Designing a minibinder against a Bacteroidota sigma factor

A tryptophan at the end of a helix is the landmark of this site, offering a broad aromatic ring beside a stretch of hydrophobic side chains bordered by charged ones. The target is a sigma-70 family RNA polymerase sigma factor from Bacteroidota, possibly just one domain of it, and the binder is a helical protein of 63 residues. All structures and binding effects described here are computed, and none is measured.

Target sequence: MTPHPDHKYMEALKSNDSLLIEEIYRRFSHRIKQLVVKNSGTETDAADLFQEVLVELHRKVTVQGFILTCPFEAFLYLVCRNRWINELHKRKGYTVTITGEEGFTMDKDVAENYEALLIQEKRKMLLDEKLAELGDGCRSLLILSWSGKPMQEVADILNFTYAYVRKKKTECMSKLISLVKEAPGFSALKW

Starting binder: MKKTEFEIFKAIFDDIYEEVKSREELSKEDKIAILFIFLSKFFEDNPEGKELVAEIIDRFLKQ

Each step alters the running best, which is initially the starting binder. Changes always refer to binder residues.

1. Q: Are Ser40→Gln and Lys41→Met worth making? In the binder's second helix, Ser40 hydrogen-bonds to the backbone of target Lys124, while Lys41 lies against target Leu127 and Leu131 and forms a salt bridge with Asp128. A: Probably not; binding is predicted to fall. Gln40 hydrogen-bonds to target Gln120 instead, and Met41 keeps the leucine contacts but cannot pair with Asp128. That lost charge pair may matter, though the changes are not tested separately.

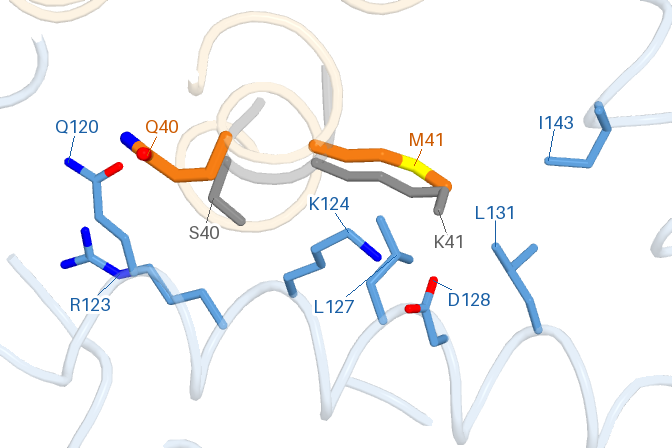
Ser40→Gln and Lys41→Met near target Gln120, Lys124, Leu127 and Asp128, with old side chains gray, new ones orange and target residues blue. In every panel, a dashed line is a polar contact in that particular model; the text follows the consensus of the predictions, so the two can differ.

2. Q: Is Ile37→Glu a predicted upgrade over the running best? Ile37, in the second helix, nestles among target Arg123, Leu127, Val180 and Phe186. A: No, it is a large predicted downgrade. The model cannot place the variant reliably. Despite the nearby arginine, this pocket is mostly hydrophobic, and burying a carboxylate there is probably costly.

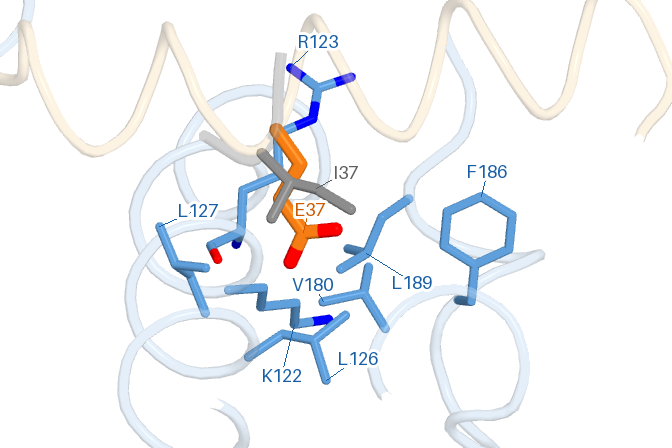
Ile37→Glu, laid onto the earlier design's pose, among target Arg123, Leu127, Val180 and Phe186.

3. Q: Would Asp30→Met make any difference to predicted binding? Asp30, early in the second helix, touches target Phe186 and forms salt bridges with Lys181 and Lys190. A: Yes, the variant is predicted to bind far more weakly. No trustworthy bound arrangement emerges. Methionine could suit the phenylalanine but offers the lysines no charge, which suggests that their pairing with the acid anchors this end.

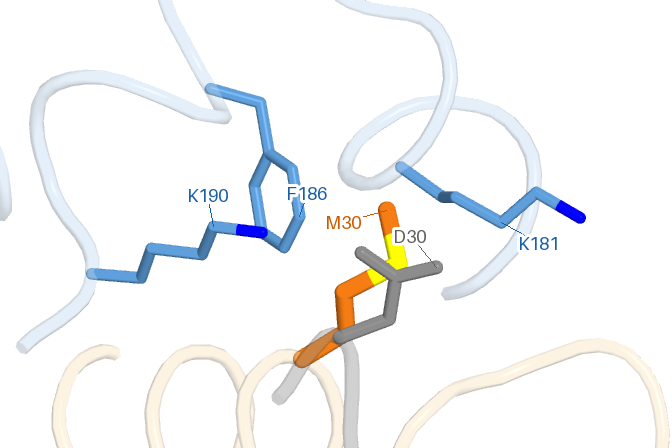
Asp30→Met beside target Lys181, Phe186 and Lys190.

4. Q: Is a variant with Phe36→Arg and Ser40→Leu predicted to bind less well than the running best? Phe36, in the second helix, rests against target Arg123 and Trp191, and Ser40 has its hydrogen bond to the Lys124 backbone. A: No, it is predicted to bind better, and it becomes the running best. Arg36 lies against Trp191 and hydrogen-bonds to its backbone, Leu40 meets Gln120, Arg123 and Lys124, and binder Ile37 now reaches Trp191 too. Leucine may cover the hydrocarbon stems of those polar side chains better than serine can, but neither change can be credited alone.

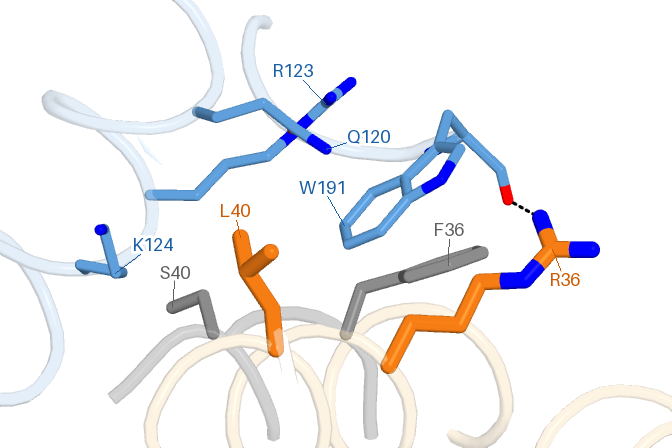
Phe36→Arg and Ser40→Leu beside target Gln120, Arg123, Lys124 and Trp191.

5. Q: Is Glu19→Ser expected to enhance or reduce affinity? Glu19, in the first helix, touches target Met173 and Ile177 and hydrogen-bonds to Ser174. A: It is expected to do neither, so the running best stays. Ser19 retains only the Met173 contact, while binder Val20 comes against Ile177. The hydrogen bond seems dispensable, perhaps because water can replace it.

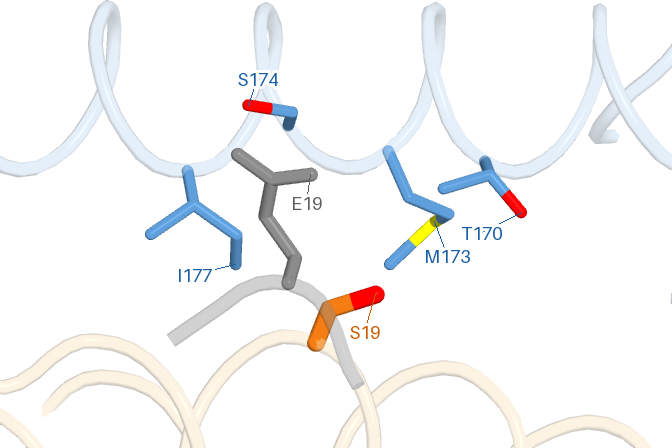
Glu19→Ser near target Met173, Ser174 and Ile177.

6. Q: Is it worth combining Glu19→Ser with Phe38→Leu? Glu19 sits by target Ser174, and Phe38, in the second helix, fills the space among target Leu127, Trp146, Leu176 and Ile177. A: Not for binding; no real difference is expected, and neither change is kept. Ser19 again touches Met173, and Leu38 reaches only Leu176. Binder Val20, Ile34 and Ile37 pick up contacts, so neighbors may compensate for the smaller hydrophobic side chain.

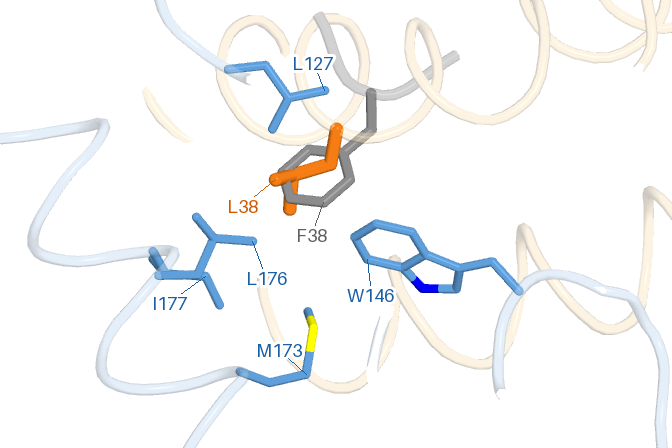
Phe38→Leu among target Leu127, Trp146, Leu176 and Ile177.

7. Q: Is the pair Ala11→Phe and Phe38→Trp a predicted upgrade? Ala11, in the first helix, only grazes target Ser145 and Trp146, whereas Phe38 is well surrounded by target side chains, including the same tryptophan. A: No, it is a large predicted downgrade. The complex cannot be modelled with any certainty. Both changes add bulk near Trp146, so crowding is plausible, but either or both could be responsible.

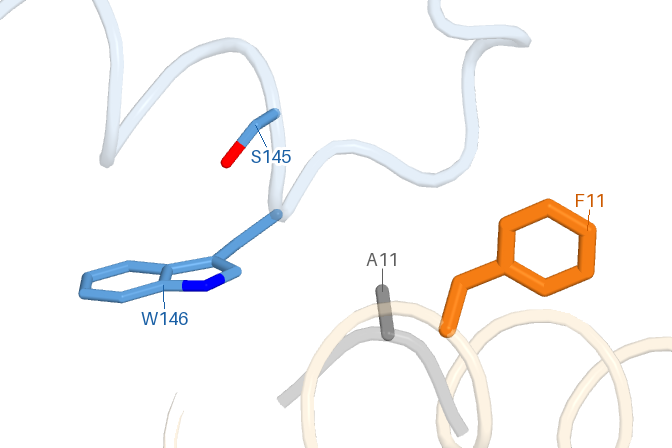
Ala11→Phe, laid onto the earlier design's pose, beside target Ser145 and Trp146.

8. Q: Would Ile8→Thr with Glu19→Ser be expected to make the binder bind any differently? Ile8, in the first helix, leans on target Trp146 and Ser147, and Glu19 spans Met173, Ser174 and Ile177. A: No, predicted binding is essentially the same, and the running best stays. Thr8 just brushes target Trp146, Ser147 and Gly148, while Ser19 keeps Met173. As the serine is neutral alone, close packing at position 8 probably contributes little.

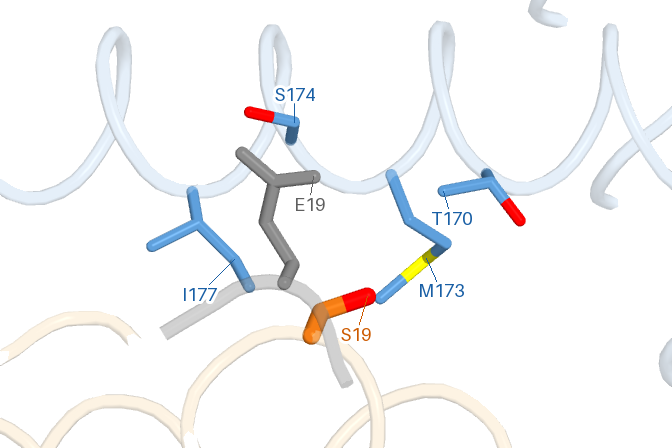
Glu19→Ser beside target Thr170, Met173, Ser174 and Ile177.

9. Q: Would the Lys41→Tyr variant be expected to bind less well than the running best? Lys41 currently touches target Leu127 and forms its salt bridge with Asp128. A: No, it is predicted to bind better, and the change is carried forward. Tyr41 lies across Lys124, Leu127 and Asp128 and hydrogen-bonds to the aspartate. The ring probably buries more surface while its hydroxyl still gives the acid a partner, something methionine cannot do. Binder Leu40 also shifts its contacts from target Gln120 and Arg123 to Trp191.

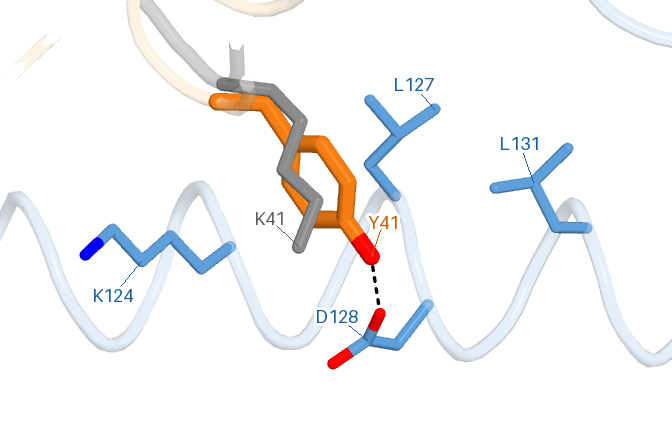
Lys41→Tyr beside target Lys124, Leu127, Asp128 and Leu131.

10. Q: Is Asp45→Met expected to enhance or reduce affinity? Asp45, in the loop after the second helix, forms a salt bridge with target Arg59. A: It is expected to reduce affinity sharply. Met45 finds no lasting partner on the target, and neighboring binder Glu44 loses its hydrogen bond to target Gln64. The charge pair probably helps hold this loop against the target.

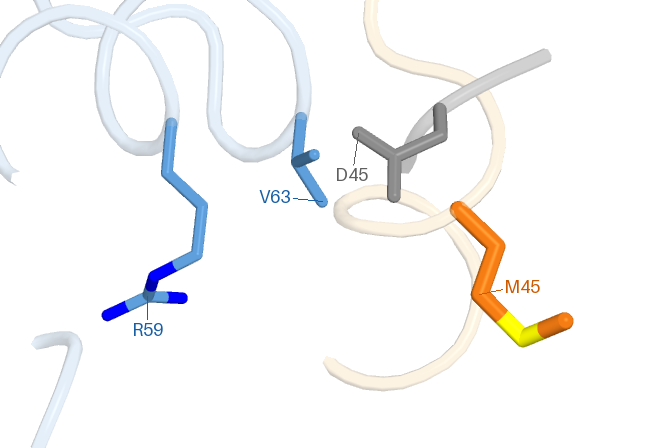
Asp45→Met near target Arg59 and Val63.

11. Q: Is Ile34→Leu worth making? Ile34, in the second helix, sits against target Ile177 and Phe186. A: Probably not; weaker binding is predicted. Leu34 keeps Phe186 but trades Ile177 for Val180, which binder Phe38 no longer touches. Binder Arg36 also ends up near the like-charged target Arg123. Since leucine and isoleucine are the same size, the position of the branch likely matters to the fit.

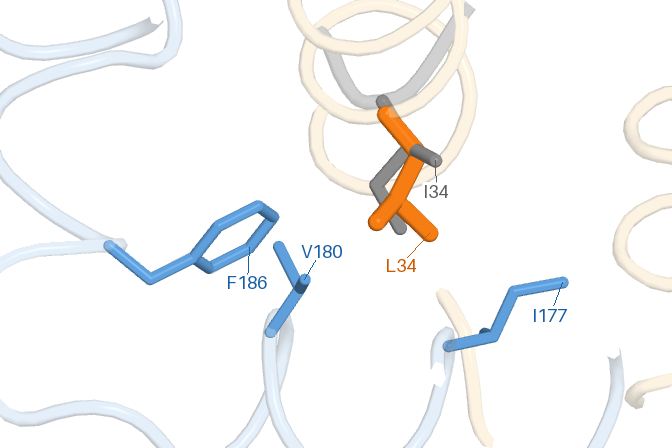
Ile34→Leu among target Ile177, Val180 and Phe186.

12. Q: Is the pair Ile12→Phe and Tyr41→Leu a predicted upgrade? Ile12, in the first helix, touches target Trp146, and Tyr41 covers Lys124 and Leu127 while hydrogen-bonding to Asp128. A: No, it is a large predicted downgrade. Phe12 still meets Trp146 and Leu41 touches Leu127 and Trp146, but binder Ile8, Phe38 and Phe42 all lose the tryptophan. Disturbed packing there and the lost bond to Asp128 are both plausible causes, and this step cannot separate them.

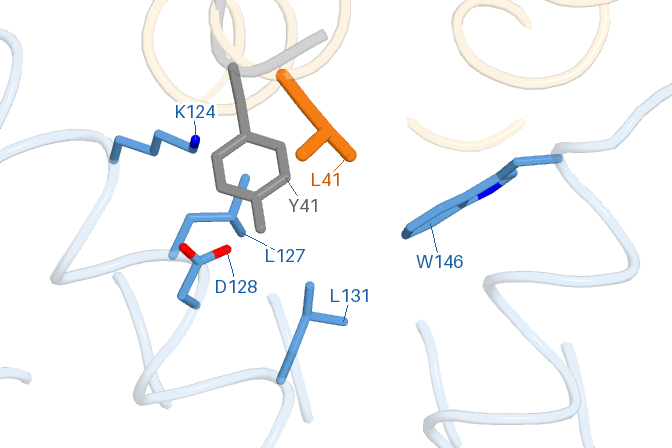
Tyr41→Leu near target Lys124, Leu127, Asp128 and Trp146.

13. Q: Would Arg23→Phe be expected to leave the binder binding any differently? From the loop after the first helix, Arg23 touches target Ile177 and hydrogen-bonds to Ser178 and to both the side chain and backbone of Ser174. A: Yes, more weakly, according to the prediction. Phe23 rests against Ser174 and Ile177 without those hydrogen bonds, and binder Glu19 loses its own bond to Ser174. These serines appear to prefer a hydrogen-bond donor to a nonpolar ring.

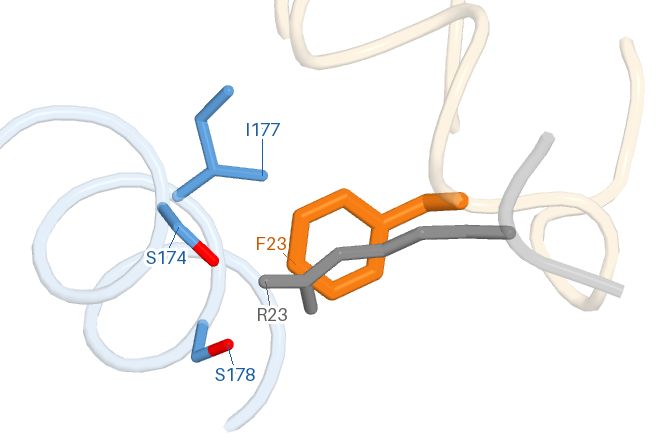
Arg23→Phe beside target Ser174, Ile177 and Ser178.

14. Q: Is a variant with Glu7→Gln and Lys50→His predicted to bind less well? Glu7, in the first helix, has no consistent contact with the target, and Lys50, in the third, hydrogen-bonds to the backbone of target Val63. A: No, it is predicted to bind about as well, and the running best stays. Gln7 likewise finds no steady partner, while His50 lies against Val63 and Gln64. That contact may offset the lost hydrogen bond, or both positions may simply matter little.

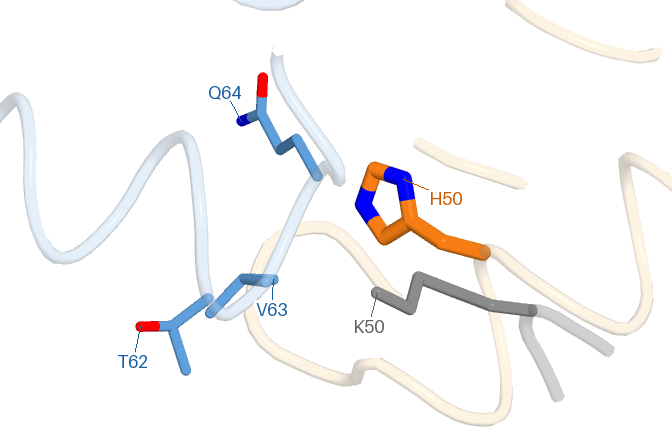
Lys50→His near target Thr62, Val63 and Gln64.

15. Q: Are Glu19→Ser and Glu44→Thr together expected to enhance or reduce affinity? Glu19 still bonds to target Ser174. Glu44, in the loop beside Asp45, forms salt bridges with target Arg59 and Lys124, hydrogen-bonds to Gln64 and touches Val63, though it lies near the like-charged Glu121. A: They are expected to reduce it greatly. Ser19 only skims Met173 and Ile177, and Thr44 merely touches Lys124. Because the serine is tolerated in an earlier design, losing the polar network of Glu44 is the likelier cause.

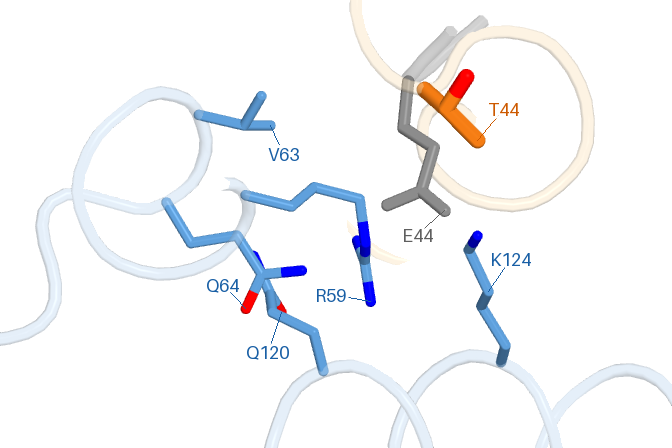
Glu44→Thr near target Arg59, Val63, Gln64 and Lys124.

The best design overall comes from step 9 and carries Phe36→Arg, Ser40→Leu and Lys41→Tyr. It is predicted to bind far better than the starting binder, and its interface is modelled with confidence.

Final binder: MKKTEFEIFKAIFDDIYEEVKSREELSKEDKIAILRIFLLYFFEDNPEGKELVAEIIDRFLKQ

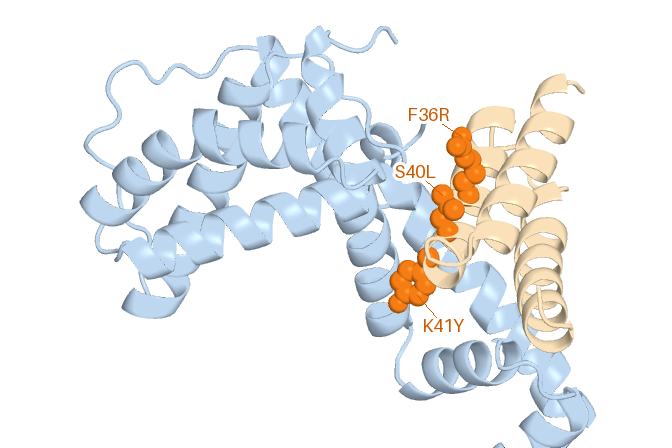
The whole final complex, with the target pale blue, the binder pale orange and the side chains that differ from the start as orange spheres.

The predictions favor a closely fitted hydrophobic center on the binder: Ile34 and Ile37 against target Phe186 and its neighbors, and phenylalanine or leucine at 38. Binder position 41 does best with tyrosine, which covers target Leu127 and bonds to Asp128. Arg36 and Leu40, both finally resting on target Trp191, are favored as a pair.

Around that center, the predictions favor matched polar partners: binder Asp30 for target Lys181 and Lys190, Asp45 and probably Glu44 for target Arg59, and Arg23 for target Ser174 and Ser178. Binder positions 7, 8, 19 and 50 tolerate the changes tried. The predictions argue against placing an acid at 37, swapping Ile34 for leucine, replacing those polar anchors with nonpolar side chains and, less certainly, adding bulk around target Trp146.